Side-chain swaps in a minibinder against a DUF4265 protein

The target is a bacterial DUF4265 domain-containing protein.

Target sequence: MNEQPHPEHVKILFDVENEDGTVDLESLWAVPVSNGYRIDNIPFYARGVAYNDIVAATPDEGGMLRSSGLVTASGHSTVRLWFEEEGDVRVVRDHLRQMGCESELDLPRLVAVDIPPTVPYNDVRKFLDEQEAAGVLEYEEGCLGDV

Starting binder, 70 residues: RFFMGDYREVEVPAPAMDTFFDVLDKHGVSYLPGESFRDGDEYSYIVRVPEEVTEEQVEAFVEEMEEALR

Every structure and binding outcome here is a computed prediction, and none is measured.

Trial 1. Bearing R48G and P50I, the binder is predicted to bind less strongly than the starting design. Binder Arg48, in strand 3, forms a salt bridge with target Asp24, while Pro50 grazes target Leu107. The variant has no reliable pose. Glycine removes the charge and tends to destabilize strands, a plausible cause, though the two swaps cannot be separated. The starting design remains the incumbent.

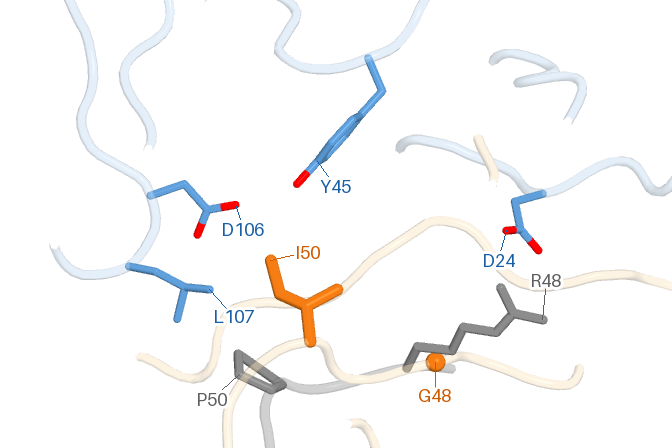
R48G and P50I, laid onto the earlier pose near target Asp24, Tyr45, Asp106 and Leu107, with old side chains gray, new ones orange and target residues blue. Each close-up shows one of several predicted models, with close polar atoms joined by dashes; the description keeps to bonds found in a majority of the models.

Trial 2. The prediction for F21M with P50Y is improved binding. In the binder's helix 1, Met21 keeps the packing that Phe21 had on target Lys11 and Met64 but gives up Ser27. Tyr50 rests against target Leu107, which proline only brushed, and binder Pro33 picks up target Leu13. An aromatic ring suits a leucine neighbor, although this trial alone cannot assign the credit. Both swaps enter the incumbent.

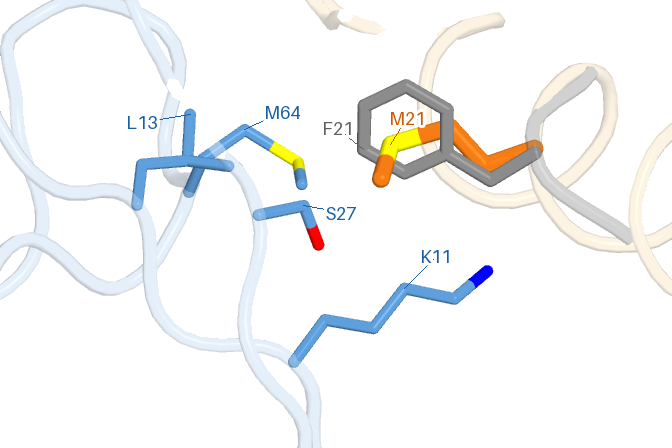
F21M beside target Lys11, Leu13, Ser27 and Met64.

Trial 3. Predicted binding by the P33D and Y50R variant trails the incumbent's by a wide margin. Binder Pro33, in strand 2, lies against target Leu13, Leu25, Glu26 and Ser27, and Tyr50 covers target Leu107. Both swaps put charge where there was nonpolar packing, and either could explain why the model finds no convincing complex. Neither is kept.

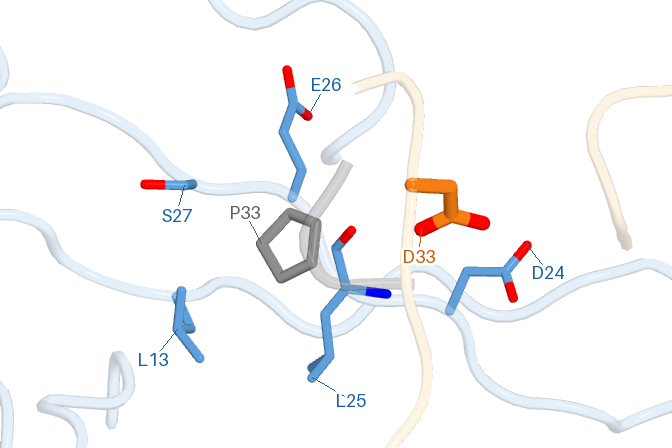
P33D, laid onto the earlier pose, with target Leu13, Asp24, Leu25, Glu26 and Ser27.

Trial 4. What S36F produces in the model is weaker binding. Binder Ser36, in strand 2, lightly touches target Leu25 and Arg66, whereas Phe36 presses on Asp60 and Glu61. Binder Phe2 gains target Trp82, but Pro33 loses Leu13 and Glu26, and binder Gly34 loses its backbone hydrogen bond to target Leu25. The bulky ring seems to pry the strand away from the target, and Ser36 stays.

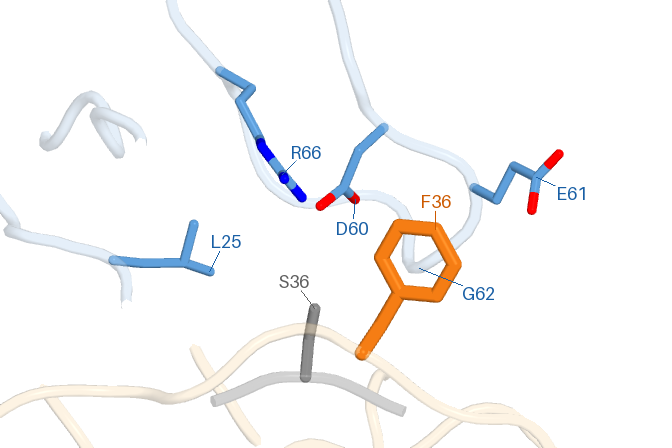
S36F among target Leu25, Asp60, Glu61, Gly62 and Arg66.

Trial 5. The predicted outcome for Y50P, compared with the incumbent, is a large loss. Restoring proline removes the ring that lay on target Leu107, and no dependable pose remains. The variant differs from the start only by F21M, so Tyr50 evidently matters when Met21 is present and probably drove the gain in trial 2. It is retained.

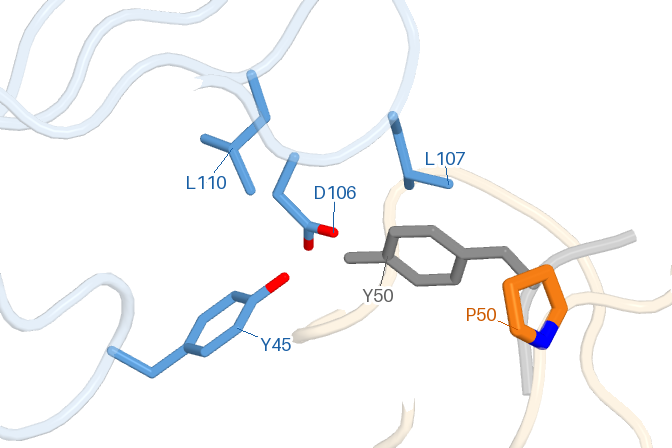
Y50P near target Tyr45, Asp106, Leu107 and Leu110.

Trial 6. Once G34A and E35K are introduced, the modelled interaction weakens. In binder strand 2, Ala34 preserves the backbone hydrogen bond to target Leu25, and Lys35 forms a salt bridge with target Asp24, where Glu35 only skimmed Val23 and Leu25. The neighbors rearrange, however. Binder Tyr31 and Leu32 gain packing on target Lys11 and Glu26, while binder Ser30, Leu32 and Pro33 lose target Asp106, Tyr45 and Leu25, respectively. The new salt bridge apparently cannot pay for the disturbance, and both swaps are dropped.

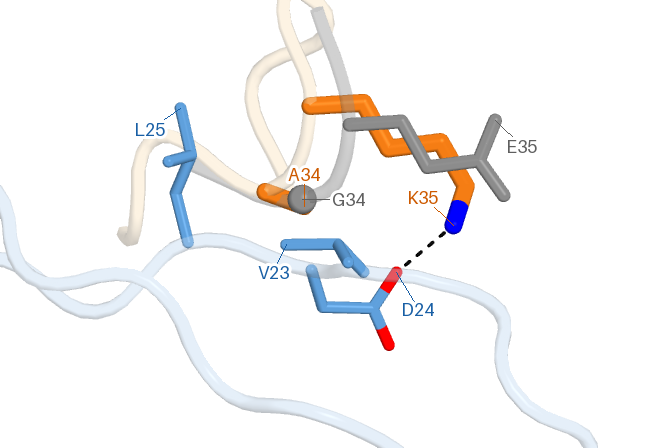
G34A and E35K alongside target Val23, Asp24 and Leu25.

Trial 7. With Y43L and Y45F, the binder is expected to bind far less strongly. In strand 3, binder Tyr43 lies on target Glu61 and Gly62, and binder Tyr45 packs against target Leu25 and Met64 while hydrogen bonding to Asp60. The variant cannot be placed with confidence. Losing the first ring, the second residue's hydroxyl, or both may be responsible. The incumbent keeps its tyrosines.

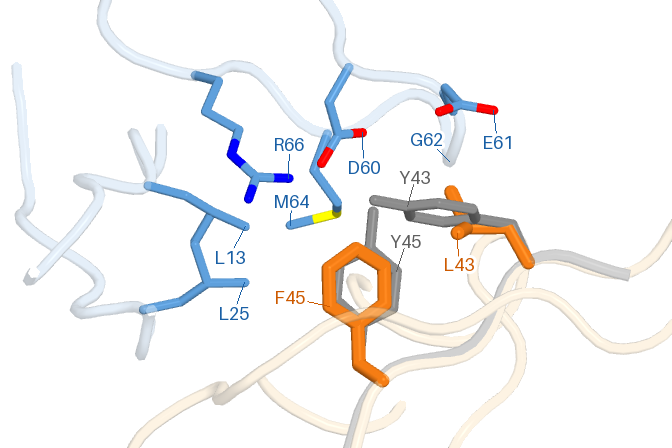
Y43L and Y45F, laid onto the earlier pose, with target Leu13, Leu25, Asp60, Glu61, Gly62, Met64 and Arg66.

Trial 8. Model output for P33F with R48K shows improved binding. The pose shifts, and binder Phe33 trades proline's contacts with target Glu26 and Ser27 for Met64, keeping Leu13 and Leu25. The backbone hydrogen bond to Leu25 now comes from binder residue 33 instead of Gly34. Lys48 maintains the salt bridge to target Asp24 and also packs against it, and binder Phe2 reaches target Trp82. Fuller coverage of the hydrophobic patch is a reasonable explanation, but neither swap is tested alone. Both join the incumbent.

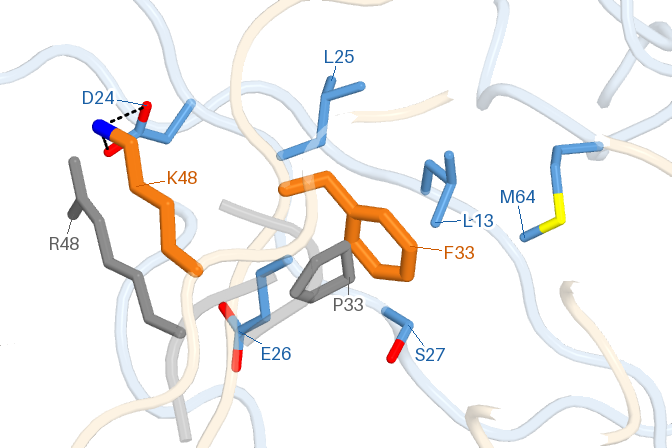
P33F and R48K with target Leu13, Asp24, Leu25, Glu26, Ser27 and Met64.

Trial 9. Computed binding by the D25E and F33S variant falls far behind the incumbent's. Binder Asp25, in helix 1, pairs with target Lys11, and Phe33 covers target Leu13, Leu25 and Met64. No credible pose survives the swaps. Glutamate keeps the charge, so the small, polar serine on a greasy patch is the likelier culprit, though this is not isolated. Both are discarded.

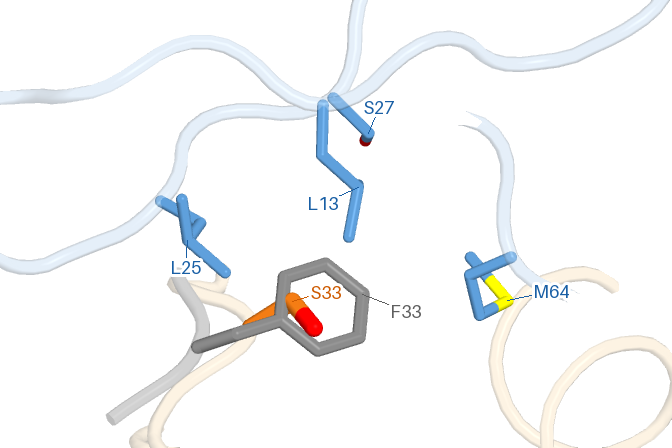
F33S, laid onto the earlier pose, facing target Leu13, Leu25, Ser27 and Met64.

Trial 10. F3M and E51R together yield essentially unaltered predicted binding. In the binder's N-terminal loop, Met3 packs on target Tyr45 as Phe3 did. Arg51, also in a loop, lets go of the contact Glu51 had with target Leu107, while binder Arg1 gains target Trp82. These positions appear tolerant, and the incumbent stands.

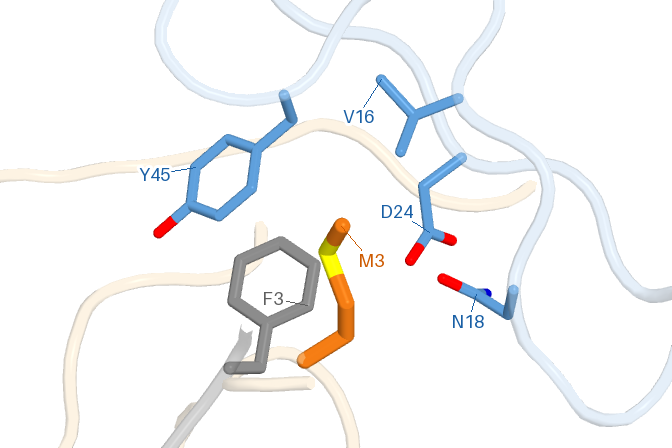
F3M near target Val16, Asn18, Asp24 and Tyr45.

Trial 11. Against the incumbent, the computed outcome for F2R with A14D is a loss. Binder Arg2 still packs on target Trp82 but lacks the backbone hydrogen bond that Phe2 made to it. In helix 1, Asp14 touches target Gly62 as alanine did, now bringing negative charge toward a turn that includes Asp60 and Glu61. Binder Tyr50 gains a hydrogen bond to target Tyr45, and binder Glu51 leaves Leu107. Either swap could be the cause, and neither is adopted.

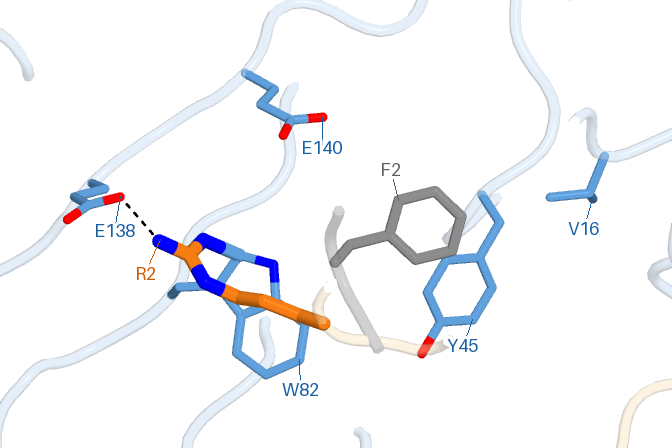
F2R with target Val16, Tyr45, Trp82, Glu138 and Glu140.

Trial 12. When S30K and E51L are introduced, the predicted interaction weakens sharply. The binder's loop residue Ser30 had a hydrogen bond to target Asp106, and Glu51 lay against target Leu107. The pose moves, and neither replacement holds a lasting contact. Since position 51 tolerated arginine, suspicion falls on Lys30, which may be too long to stand in for serine despite its complementary charge. The incumbent is unchanged.

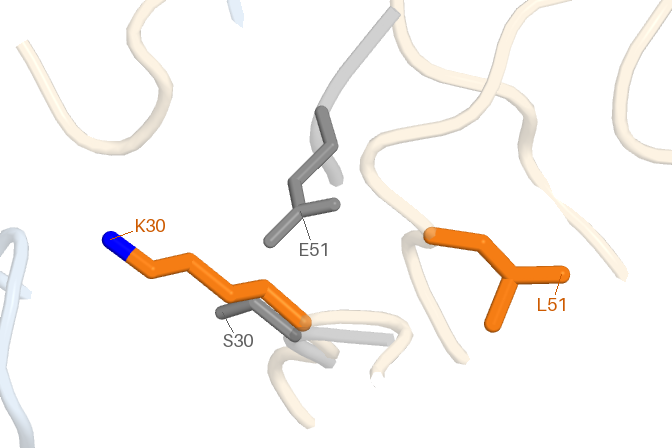
S30K and E51L, with the old binder laid onto the new pose and no target residue close enough to draw.

Trial 13. Carrying F3Y and S36D, the binder is predicted to bind with about the same strength. Binder Tyr3 leaves target Tyr45 and just reaches Trp82. Asp36 turns serine's hydrogen bond with target Arg66 into a salt bridge, but also sits near the like charge of target Asp60. Attraction and repulsion may cancel, and the swaps are not carried forward.

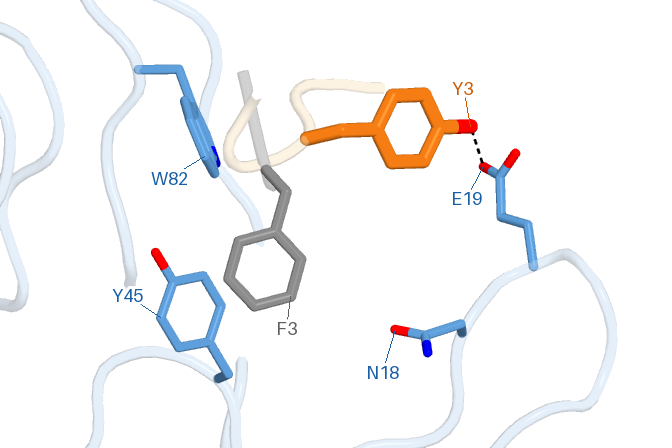
F3Y near target Asn18, Glu19, Tyr45 and Trp82.

Trial 14. The model's result for M17L with L32Q is severely impaired binding. Leu17, in binder helix 1, retains methionine's packing on target Met64. In strand 2, Gln32 abandons leucine's packing on target Glu26 and Tyr45 for a hydrogen bond to Asp106. Binder Ser30 loses its own bond to Asp106, and Phe33 loses the backbone bond to target Leu25. This points to the polar swap at position 32, without proving it. Both are set aside.

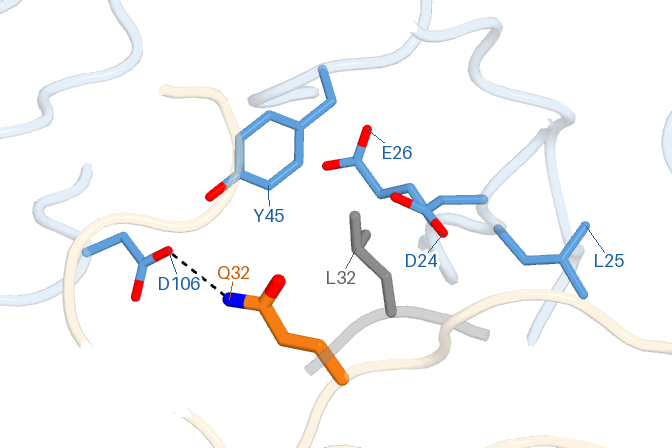
L32Q among target Asp24, Leu25, Glu26, Tyr45 and Asp106.

Trial 15. Predicted binding by the F33L variant surpasses the incumbent's. Binder Leu33 keeps all of phenylalanine's partners, target Leu13, Leu25 and Met64, along with the backbone hydrogen bond. Binder Tyr31 now packs on and hydrogen bonds to target Ser27, and Tyr50 bonds to target Tyr45, although Glu51 slips off Leu107. The smaller side chain may cover the same patch while letting its neighbors settle closer. Leu33 enters the incumbent.

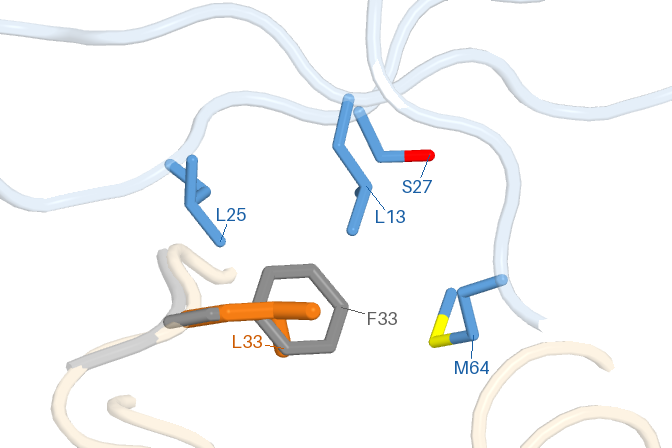
F33L against target Leu13, Leu25, Ser27 and Met64.

Trial 16. What Y31F produces is little change in modelled binding. Binder Tyr31, in the loop before strand 2, hydrogen bonds to target Lys11 and Ser27, whereas Phe31 keeps only the packing on Ser27. Those bonds seem to add little, perhaps because water can satisfy the same groups. The incumbent retains Tyr31.

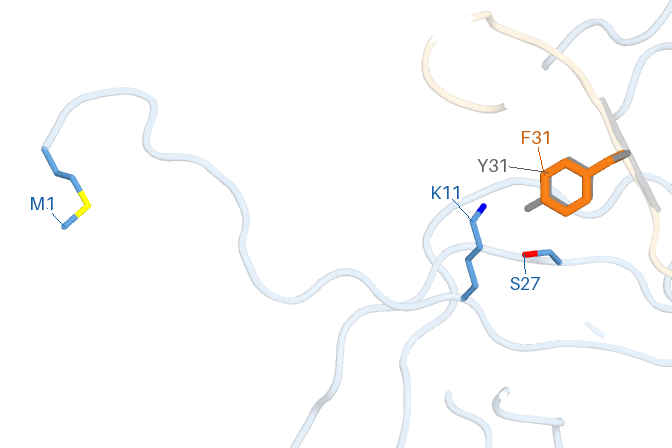
Y31F beside target Met1, Lys11 and Ser27.

Trial 17. The expected outcome for D22E with Y50F, relative to the incumbent, is a wash. Binder Asp22, in helix 1, hardly meets target Lys11, and Glu22 has no steady partner. Phe50 stays on target Leu107 without tyrosine's hydrogen bonds to target Tyr45 and Asp106. Meanwhile binder Arg1 pairs with target Glu138, and Leu32 gains target Asp24. The ring at position 50 appears more important than its hydroxyl. Neither swap is taken up.

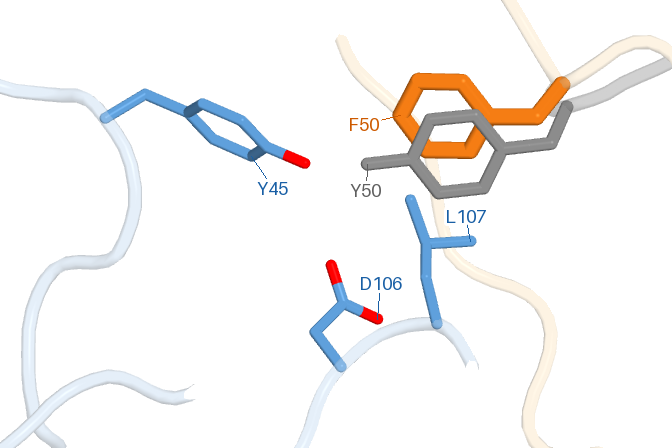
Y50F with target Tyr45, Asp106 and Leu107.

Trial 18. Once D18Q is introduced, the computed interaction persists much as before. Neither side chain at this position in binder helix 1 makes steady contact with the target. Binder Met17 and Leu33 lose target Met64, and Tyr31 loses its hydrogen bond to target Ser27, so the contacts do not fully explain the even result. Asp18 stays.

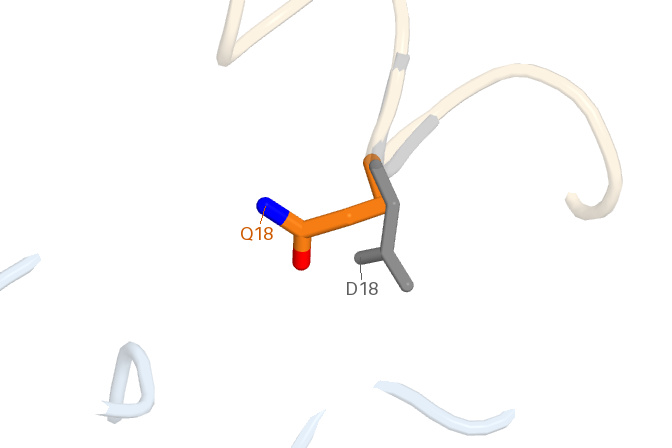
D18Q, with no target residue close enough to draw.

Trial 19. Bearing A14E, the binder is predicted to bind less strongly. Binder Glu14 still meets target Gly62, but Ser36 loses its hydrogen bond to target Arg66, and binder Tyr45 comes off Gly62. As with aspartate in trial 11, a larger, negative side chain probably sits poorly against this acidic turn. Ala14 is kept.

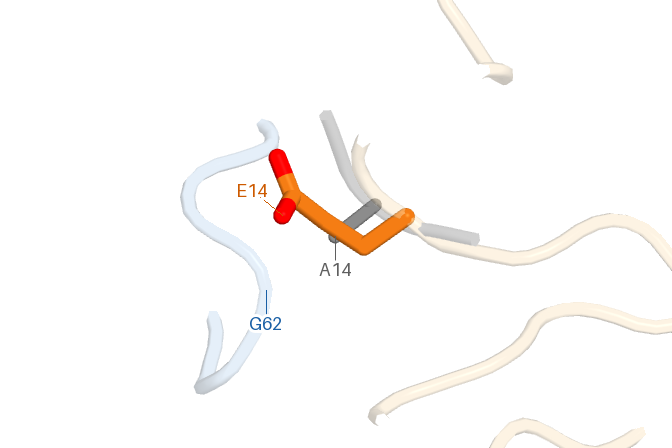
A14E next to target Gly62.

The best design overall is the one from trial 15, which differs from the start by F21M, P33L, R48K and P50Y. Its interface is modelled with confidence, and its predicted binding is far better than the starting design's.

Final sequence: RFFMGDYREVEVPAPAMDTFMDVLDKHGVSYLLGESFRDGDEYSYIVKVYEEVTEEQVEAFVEEMEEALR

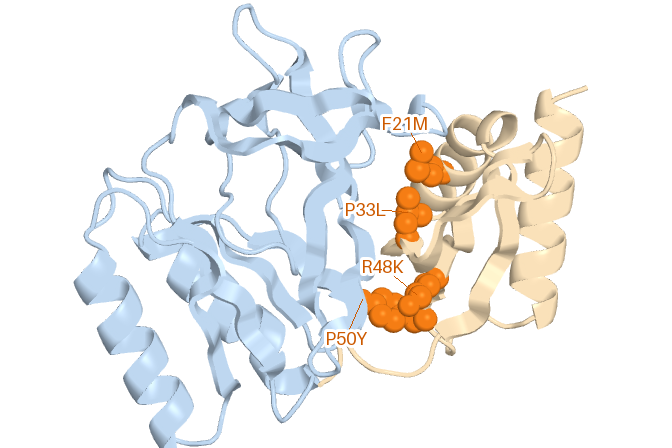
The final complex, with the target pale blue, the binder pale orange and side chains that differ from the start as orange spheres.

The predictions favor a binder whose strand 2 bonds to the backbone of target Leu25 and sets a hydrophobic side chain at position 33 on target Leu13, Leu25 and Met64, with leucine preferred to phenylalanine. They also favor an aromatic ring at binder position 50 on target Leu107, where tyrosine and phenylalanine both appear to serve.

The supporting positions are less certain because they were swapped in pairs. On the binder, the favored choices are leucine at 32 against target Glu26 and Tyr45, serine at 30 for target Asp106, and tyrosines at 43 and 45 over the target's Asp60 to Gly62 turn. A positive charge at 48 suits target Asp24, while binder Asp25 pairs with target Lys11 and the methionines at 17 and 21 lie on target Met64.

The predictions favor keeping binder position 14 small and uncharged and position 36 small and polar. They argue against acids at 14, a bulky ring at 36, proline at 50 and, more tentatively, polar side chains at 32 or 33. On this target, extra salt bridges and hydrogen bonds appear to be worth less than keeping the strand paired and the hydrophobic patches covered.